Biochemist: The target is holo-[acyl-carrier-protein] synthase from an unclassified Candidatus Bipolaricaulota organism.

Its sequence is: MGHYKGGKAADCPLSRIGVDLVEVKRIHELLERYGDRFLQRFFSPAEVSYALAVPSPLREERLAARFAAKEAFIKALGKTVPLREVQVLKGERGAPSLEFRGKRYPVSLSHTRDLAVAVVLIPPGRSA

The starting nanobody, numbered sequentially along its chain, is: EVQLQASGGGLVQAGGSLRLSCAASGSIDNFFTLAWYRQSPGKERELVAKSDLGYPSYADSVKGRFTISNDAAKNTVDLQMNSLKPEDTAVYYCNANLDIRGDSSDDEYDVWGQGTQVTVSS

Structure prediction before any mutation:
Amino acid sequence: MGHYKGGKAADCPLSRIGVDLVEVKRIHELLERYGDRFLQRFFSPAEVSYALAVPSPLREERLAARFAAKEAFIKALGKTVPLREVQVLKGERGAPSLEFRGKRYPVSLSHTRDLAVAVVLIPPGRSA
Amino acid sequence: EVQLQASGGGLVQAGGSLRLSCAASGSIDNFFTLAWYRQSPGKERELVAKSDLGYPSYADSVKGRFTISNDAAKNTVDLQMNSLKPEDTAVYYCNANLDIRGDSSDDEYDVWGQGTQVTVSS
């Protein structure tokens, strides 16, 4: 970090936050054009199974939400990582859980039929 | 973080060939688009070729002459340039991005390599 140049700058004590929006229609287009290449590149097997358990358009809504969360995570992290390794799973009572390399991170999801949004938080002192 | 480094440029006679290579410090499979751009002096940077999940597309000016390819084992994205013309003279840059919308404005989604000079003499 060290952006101050002030010599006494400490690591930022604030959480890092990422937000991302994904159009459900775009996910549909990617599935039509790229099919399994898209799924295997960006989603874990568990996420694919979760999405494919329902028909369109719910399938695309599930994928859009997961993709938005993964992109929000890399924005919060400040670097790219393999998105299929960033797992967004449904926890008890339906709350989403985001996991990456054995660590869990706060995430919140919301969507309409047209748009998914995700917010991810990386707490202070937590590196991925 | 992923860093990209383009290489393979040089001086070549018109009608000749060059192969550019873009080495990545992290997996190129993490990105939606892998692309090559070029910029001539006094002109805007232009897209030359891209690969969206392995599906290539090309600028009209290079179709049939240039081929983009990915090598996951070498972790490179390459541009084979054949039948080179003086107007192909430019600095060539490789790019990787994750934006599925095809128009990335976020630095976290968009990684650029340093350029490599290609000069085609007549």
């Amino acid at each position: 970090m060290g952006h101050y140049k002030g010599g006494k700058a400490a690591d930022c004590p604030l959480s890092r936050i990422g937000v991302d929006l994904v159009e459900v229609k775009r996910i549909h287009e990617l599935l039509e054009r790229y099919g399994d290449r898209f799924l295997q590149r960006f989603f874990s097997p568990a996420e694919v199974s979760y999405a494919l358990a329902v028909p369109s358009p719910l399938r695309e809504e599930r994928l859009a939400a997961r993709f938005a969360a993964k992109e929000a995570f890399i924005k919060a992290l400040g670097k790219t990582v393999p998105l299929r390794e960033v797992q967004v799973l449904k926890g008890e009572r339906g709350a989403p859980s985001l996991e990456f390399r054995g660590k869990r991170y706060p995430v919140s999801l919301s969507h309409t039929r047209d748009l998914a949004v995700a917010v991810v938080l990386i707490p202070p002192g937590r590196s991925a | 973080e992923v860093q990209l480094q383009a290489s393979g440029g040089g001086l070549v006679q018109a009608g000749g060939s060059l192969r550019l290579s873009c080495a990545a410090s992290g997996s190129i499979d993490n990105f939606f688009t892998l692309a090559w751009y070029r910029q001539s002096p006094g002109k805007e940077r232009e897209l030359v070729a891209k690969s969206d999940l392995g599906y290539p597309s090309y600028a009209d000016s290079v179709k049939g002459r240039f081929t983009i390819s990915n090598d996951a084992a070498k972790n490179t994205v390459d541009l084979q340039m054949n039948s080179l013309k003086p107007e192909d003279t430019a600095v060539y840059y490789c790019n990787a991005n994750l934006d599925i919308r095809g128009d990335s404005s976020d630095d976290e989604y968009d990684v650029w390599g340093q350029g490599t000079q290609v000069t085609v003499s007549s």

Structural biologist: The structures and the effects of every substitution are computed predictions, not measurements.

Biochemist: The first variant makes Arg101Asn and Tyr109Ala in the binder's CDR3. What do the original residues do, and what happens?

Structural biologist: Arg101 hydrogen-bonds to the backbone of target Leu21, while Tyr109 hydrogen-bonds to target Asp20 and rests against Glu71, Ile74 and Lys75. The variant is a far poorer predicted binder and cannot be placed reliably. The shorter side chains may fall short of those partners, though their effects can't be separated. The starting design remains our template, the best design so far.

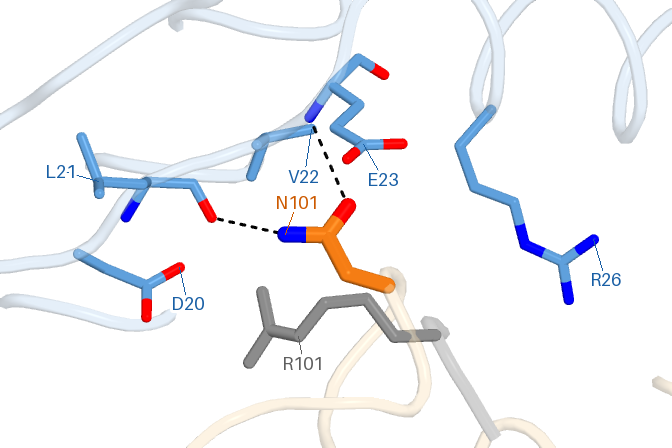
Arg101Asn near target Asp20, Leu21 and Arg26, with the old side chain gray, the new one orange and target residues blue. Throughout, dashed lines are the polar contacts of just the one model drawn; only those that persist from model to model count as bonds in the text.

Biochemist: What about Phe32Tyr, in CDR1?

Structural biologist: Phe32 lies against target Leu30, Tyr34 and Phe42. With tyrosine, predicted affinity decreases sharply, and no dependable binding mode emerges. The only addition is a hydroxyl, so I infer that this largely nonpolar patch lacks room or a hydrogen-bond partner for it.

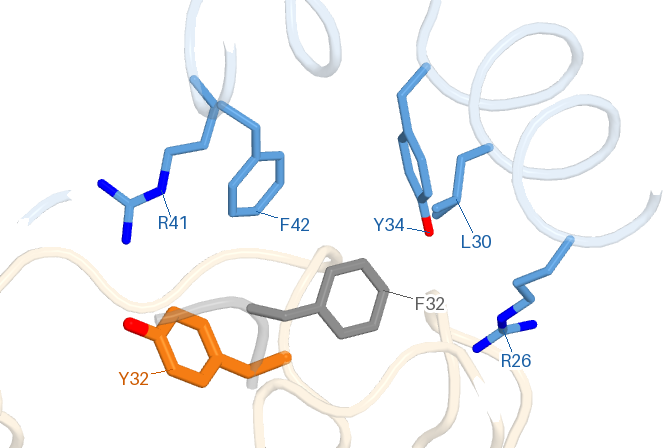
Phe32Tyr beside target Leu30, Tyr34 and Phe42.

Biochemist: And Phe32Leu together with Arg101Phe?

Structural biologist: These replace the ring on that same patch and the arginine bonded to target Leu21. The variant ranks far lower, with its placement uncertain. Leucine may fill a flat ring's space poorly, and a phenylalanine side chain cannot donate hydrogen bonds as arginine does. Either could be responsible.

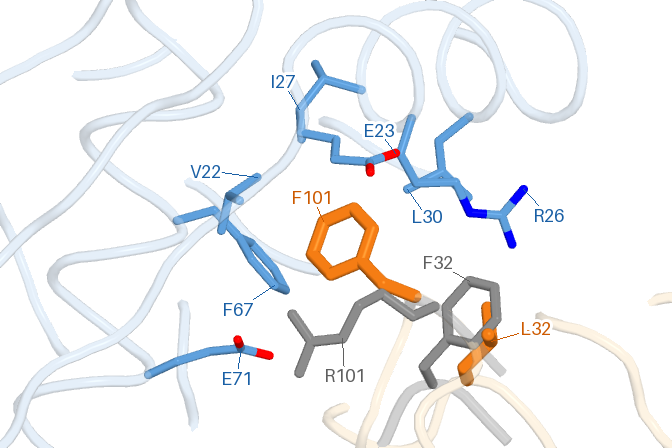
Arg101Phe and Phe32Leu, with target Val22, Arg26, Leu30 and Phe67.

Biochemist: Suppose Phe32Tyr is paired with Leu98Trp.

Structural biologist: Leu98, in CDR3, touches target Leu83 and shares target Phe42 with the binder's Phe32. The pair is expected to hurt badly, and there is no trustworthy complex to inspect. Phe32Tyr has that effect alone, so we learn little about the tryptophan.

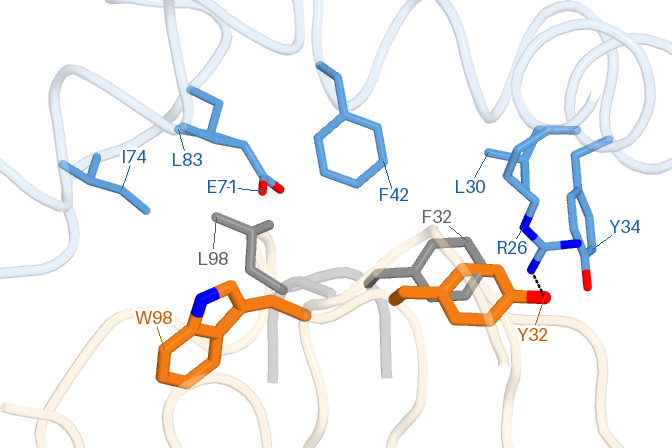
Phe32Tyr and Leu98Trp among target Leu30, Tyr34, Phe42 and Leu83.

Biochemist: How do Tyr55Asp and Asp106Gly fare?

Structural biologist: Tyr55, in CDR2, leans on target Tyr34 and Arg37, and Asp106, in CDR3, forms a salt bridge with target Lys75. This variant is a better predicted binder and becomes the template. Asp55 makes a salt bridge with target Arg33 and hydrogen-bonds to Tyr34 while still touching it. Gly106 has no lasting contact, and binder Tyr109 now reaches target Lys79. A carboxylate plausibly suits this arginine-rich helix, but glycine could also let CDR3 settle differently, so neither gets sole credit.

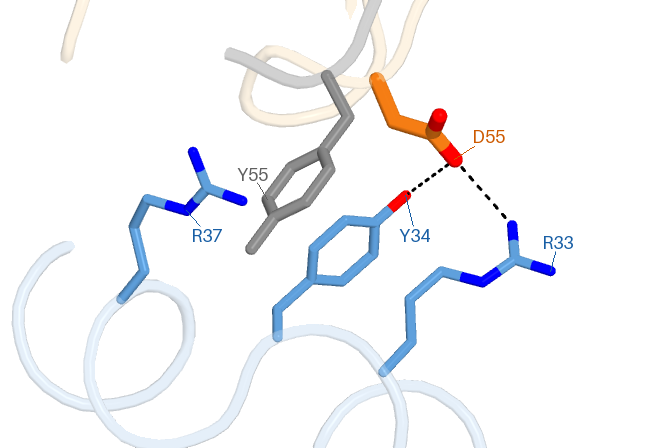
Tyr55Asp next to target Arg33, Tyr34 and Arg37.

Biochemist: On that template, what do Phe32Trp and Leu53Gln do?

Structural biologist: Phe32 occupies the patch around target Leu30 and Phe42. Leu53, in CDR2, nestles among target Tyr34, Phe38, Arg41 and Phe42, and its backbone hydrogen-bonds to Arg37. Predicted affinity falls steeply, and the binder's position becomes unclear. Tryptophan may be too bulky, or glutamine too polar for those aromatic neighbours, or both.

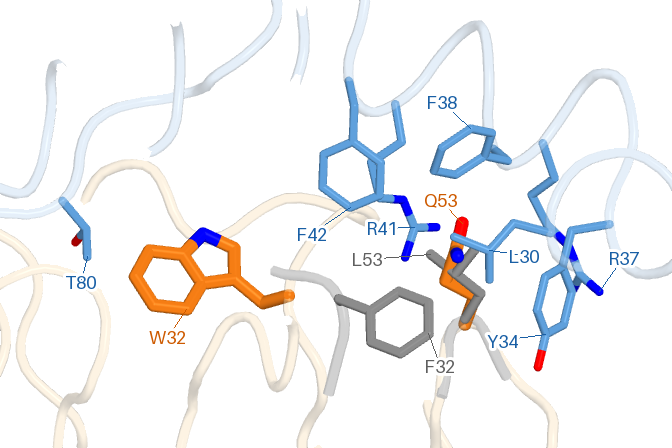
Leu53Gln and Phe32Trp superimposed on the template's pose, with target Leu30, Tyr34, Phe38 and Phe42.

Biochemist: What about Leu98Asn alone?

Structural biologist: Leu98 contacts target Phe42 and Leu83. The variant ranks about level with the template, which stays as it is. Asn98 keeps Leu83 but lets go of Phe42. Elsewhere, the backbone of binder Phe31 gains a hydrogen bond to target Arg41, and binder Tyr109 trades target Lys79 and Thr80 for Lys75. Either leucine's contact with Phe42 matters little or these adjustments offset its loss.

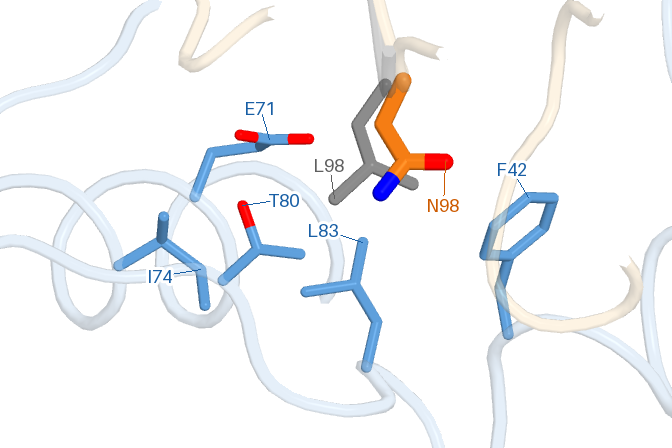
Leu98Asn with target Phe42, Ile74, Thr80 and Leu83.

Biochemist: And Asp29Leu with Tyr109Gln?

Structural biologist: Asp29, in CDR1, sits against target Arg41, making a salt bridge and a backbone hydrogen bond. In this template, Tyr109 touches target Ile74, Gly78, Lys79 and Thr80 and hydrogen-bonds to the Gly78 backbone. The result is a much poorer predicted binder. Leu29 retains the contact and backbone bond but cannot pair charges, and Gln109 finds no stable partner. Losing the salt bridge, the broad ring surface or both could explain it.

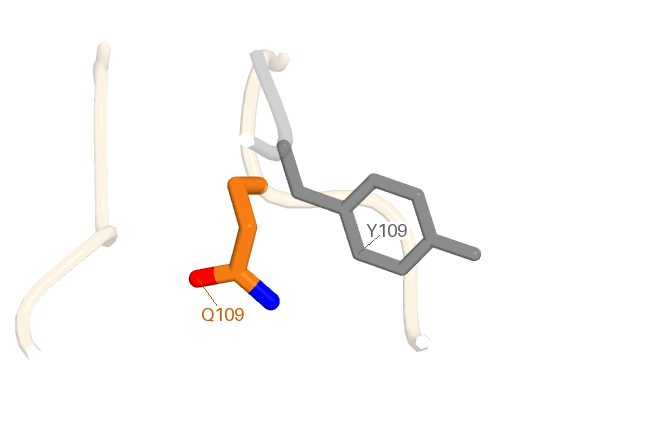
Tyr109Gln with the template overlaid on the variant's pose and no target residue near enough to draw.

Biochemist: Next, Leu53Ile and Asp107Asn?

Structural biologist: Leu53 sits in the cluster formed by target Tyr34, Phe38 and Phe42, and Asp107, in CDR3, touches target Lys75. The variant ranks far lower and has no convincing placement. Isoleucine branches closer to the backbone, so the cluster may need leucine's particular shape, although removing the charge at 107 could contribute.

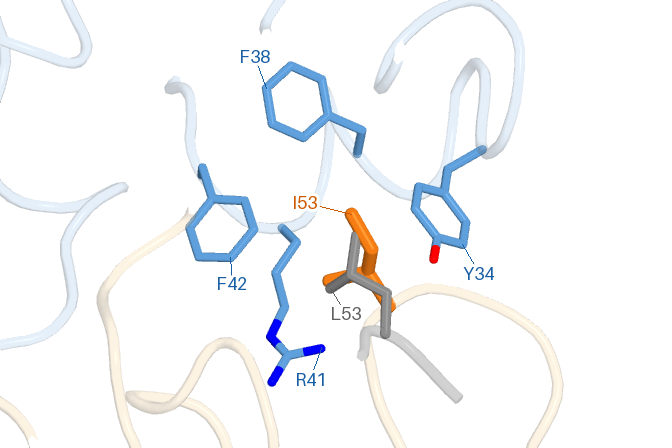
Leu53Ile among target Tyr34, Phe38, Arg41 and Phe42.

Biochemist: What happens with Asp55Leu and Leu98Phe?

Structural biologist: Asp55 bonds with target Arg33 and Tyr34, while Leu98 meets target Phe42 and Leu83. Together the substitutions are expected to hurt greatly, leaving the new contacts unresolved. Leucine cannot reproduce the carboxylate's polar bonds, and a ring at 98 may crowd its neighbours, but neither is tested alone.

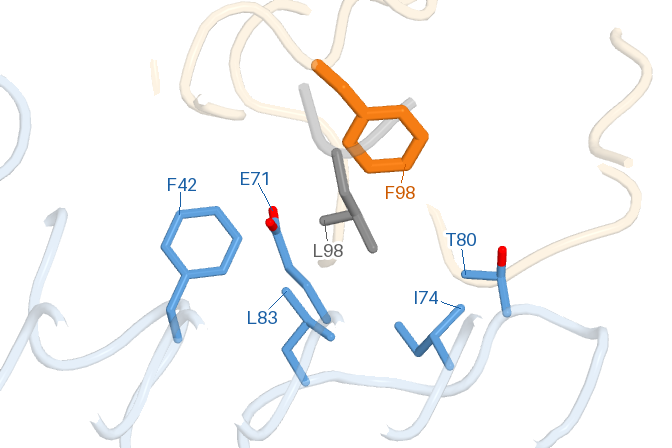
Leu98Phe near target Phe42, Ile74 and Leu83.

Biochemist: How about Leu98Ile with Asp107Gln?

Structural biologist: In the template, Leu98 touches target Phe42 and Leu83, and Asp107 touches target Lys75. Predicted affinity decreases a great deal. The binder shifts, and neither new side chain holds a contact. Binder Asn30 gains hydrogen bonds to the backbone of target Val81 and Leu83, but Phe31 leaves target Thr80, Leu53 loses its bond to target Arg37, and Tyr109 leaves target Lys79. The cost seems to spread across the interface, and I can't say which substitution triggers it.

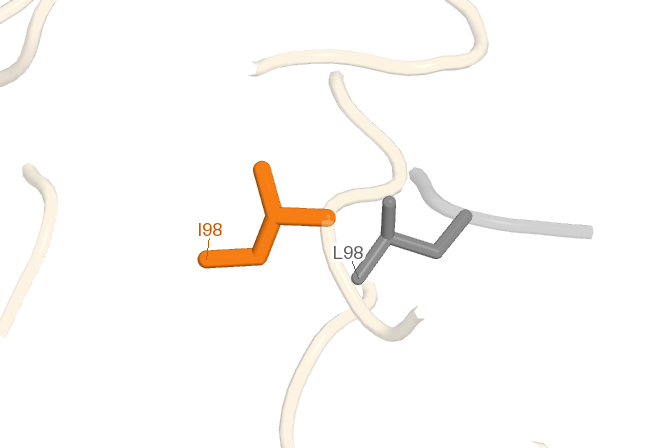
Leu98Ile with the template superimposed on the variant's pose and no target residue within drawing distance.

Biochemist: And Leu98Asn combined with Ile100Leu?

Structural biologist: Leu98 has those same partners. Ile100, also in CDR3, rests on target Leu30 and Phe67, with a backbone hydrogen bond to Arg26. This variant ranks lower. Asn98 again touches only target Leu83, while Leu100 keeps isoleucine's partners. Since Leu98Asn alone is about neutral, Ile100Leu or the combination probably carries the cost, but the contacts don't show why.

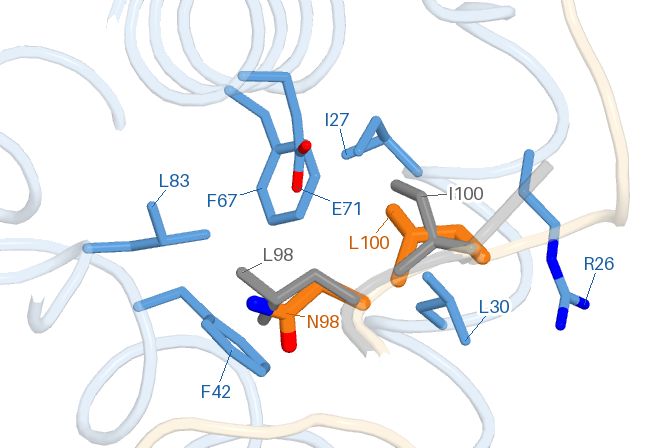
Ile100Leu and Leu98Asn with target Arg26, Leu30, Phe67 and Leu83.

Biochemist: What does Asp107Leu do by itself?

Structural biologist: Asp107 lies against target Lys75. Predicted affinity is essentially unchanged, and the substitution isn't carried forward. Leu107 makes no persistent contact, while binder Tyr109 moves from target Lys79 to Lys75. The aspartate looks dispensable, which points suspicion toward Leu53Ile and Leu98Ile in the earlier pairs without proving it.

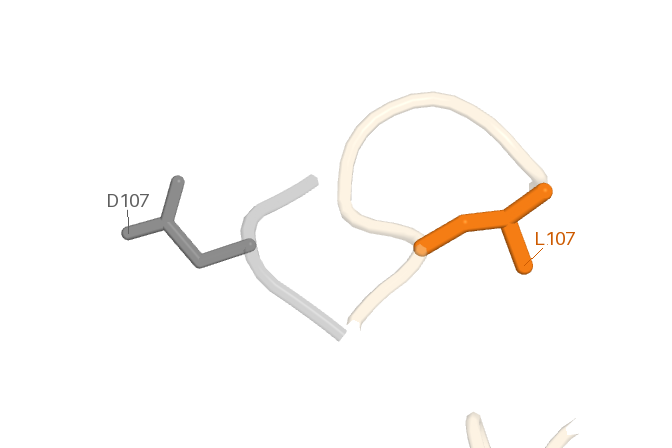
Asp107Leu with the template laid over the variant's pose and no target residue close enough to show.

Biochemist: What about Asp110Gly?

Structural biologist: Asp110, in CDR3, has no consistent contact with the target. With glycine, predicted affinity increases, and this becomes the template. Gly110 only grazes target Thr80, but neighbouring Tyr109 leaves target Lys79 and Thr80 to hydrogen-bond with Asp20 and lie against Glu71. Binder Asp99 also comes near target Glu71, a potentially repulsive pairing. I suspect an indirect benefit, with the lost charge or added flexibility letting the loop reposition Tyr109.

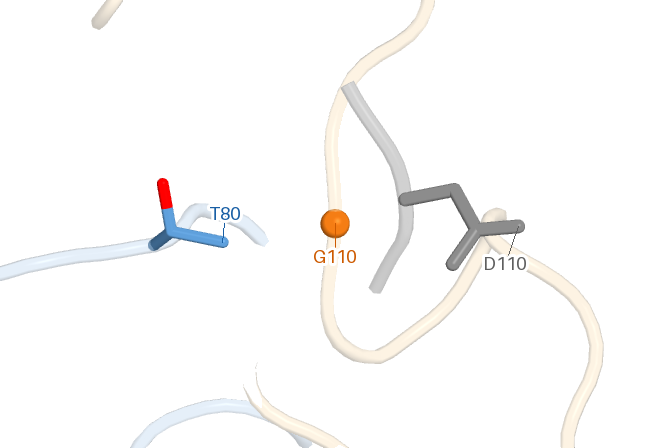
Asp110Gly beside target Thr80.

Biochemist: From there, what does Tyr109Arg do?

Structural biologist: Tyr109 now bonds to target Asp20 and touches Glu71 and Lys75. The arginine variant is a poorer predicted binder. Arg109 forms salt bridges with target Asp20 and Glu71 and touches Ile74, but sits close to positively charged Lys75. Meanwhile binder Arg101 loses its salt bridge to Asp20 and its bond to the target's Leu21 backbone. The arginines may compete, so new salt bridges need not bring a net gain.

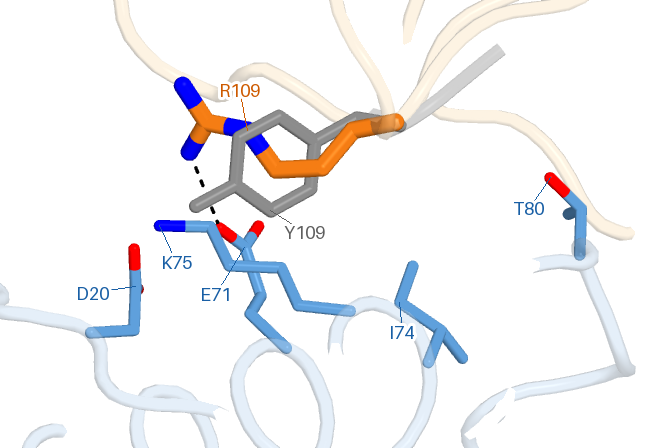
Tyr109Arg among target Asp20, Glu71, Ile74 and Lys75.

Biochemist: And Phe31Thr?

Structural biologist: Phe31, in CDR1, rests on target Thr80. Threonine ranks far lower, and the prediction doesn't settle on a complex. That modest contact hardly explains so large an effect. Perhaps the ring also supports the shape of CDR1.

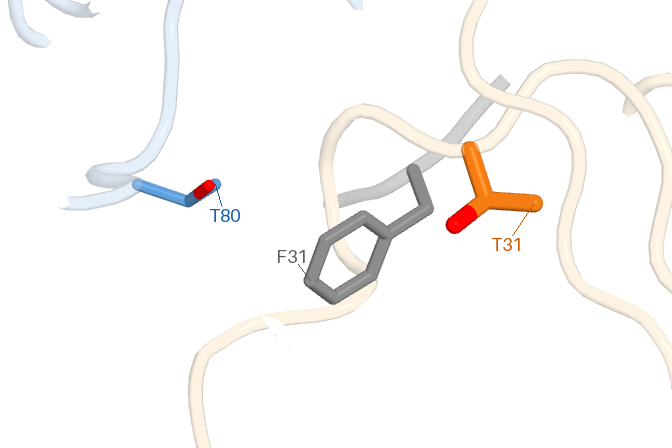
Phe31Thr next to target Thr80.

Biochemist: What about Phe32Met with Leu53Tyr?

Structural biologist: Phe32 touches target Leu30 and Phe42, and Leu53 fills the adjoining site around Tyr34, Phe38 and Arg41. The pair is expected to hurt severely, with no reliable geometry to examine. Flexible methionine may replace a rigid ring poorly, and tyrosine may overfill leucine's space, but their shares are unknown.

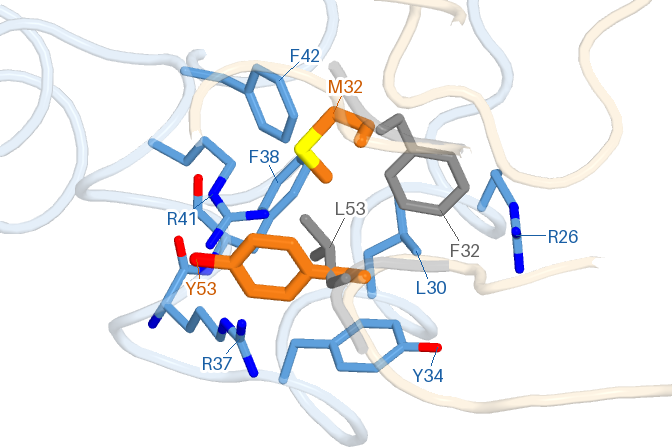
Leu53Tyr and Phe32Met overlaid on the template's pose, with target Leu30, Tyr34, Phe38 and Phe42.

Biochemist: Which design comes out best overall?

Structural biologist: The one carrying Tyr55Asp, Asp106Gly and Asp110Gly. It ranks far higher than the starting nanobody, although confidence in its predicted interface is only moderate.

Its sequence is: EVQLQASGGGLVQAGGSLRLSCAASGSIDNFFTLAWYRQSPGKERELVAKSDLGDPSYADSVKGRFTISNDAAKNTVDLQMNSLKPEDTAVYYCNANLDIRGDSSGDEYGVWGQGTQVTVSS

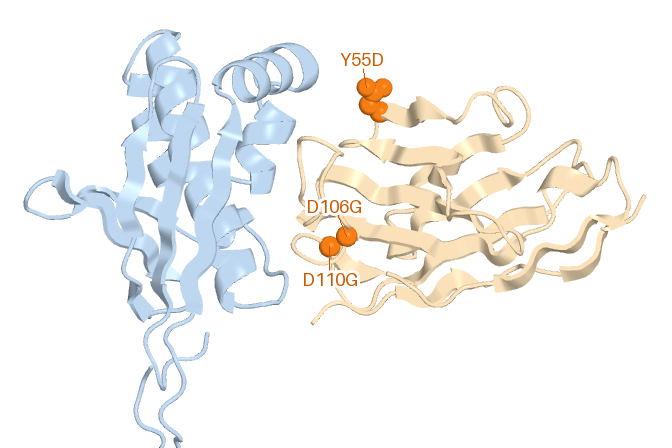
The whole final complex, with the target pale blue, the binder pale orange and the substituted positions as orange spheres.

Biochemist: So what does this target want from a binder?

Structural biologist: The predictions favor a closely fitted nonpolar core, with binder Phe32, Leu53 and Ile100 covering the helical surface formed by target Leu30, Tyr34, Phe38, Phe42 and Phe67. Every variant altering those binder positions ranks lower, even with similar side chains, though only Phe32Tyr is tested alone. Phenylalanine is also preferred over threonine at binder position 31.

Around that core, they favor matched polar partners: binder Asp29 with target Arg41, Asp55 with target Arg33 and Tyr34, Arg101 with target Asp20 and Leu21, and Tyr109 with target Asp20 and Glu71. Glycine at 110 is expected to help, as is glycine at 106 taken together with Asp55. Position 98 tolerates asparagine and 107 tolerates leucine, without predicted gain. The predictions argue against reshaping the core, adding polar groups to it, or placing another arginine at 109, where it may displace Arg101.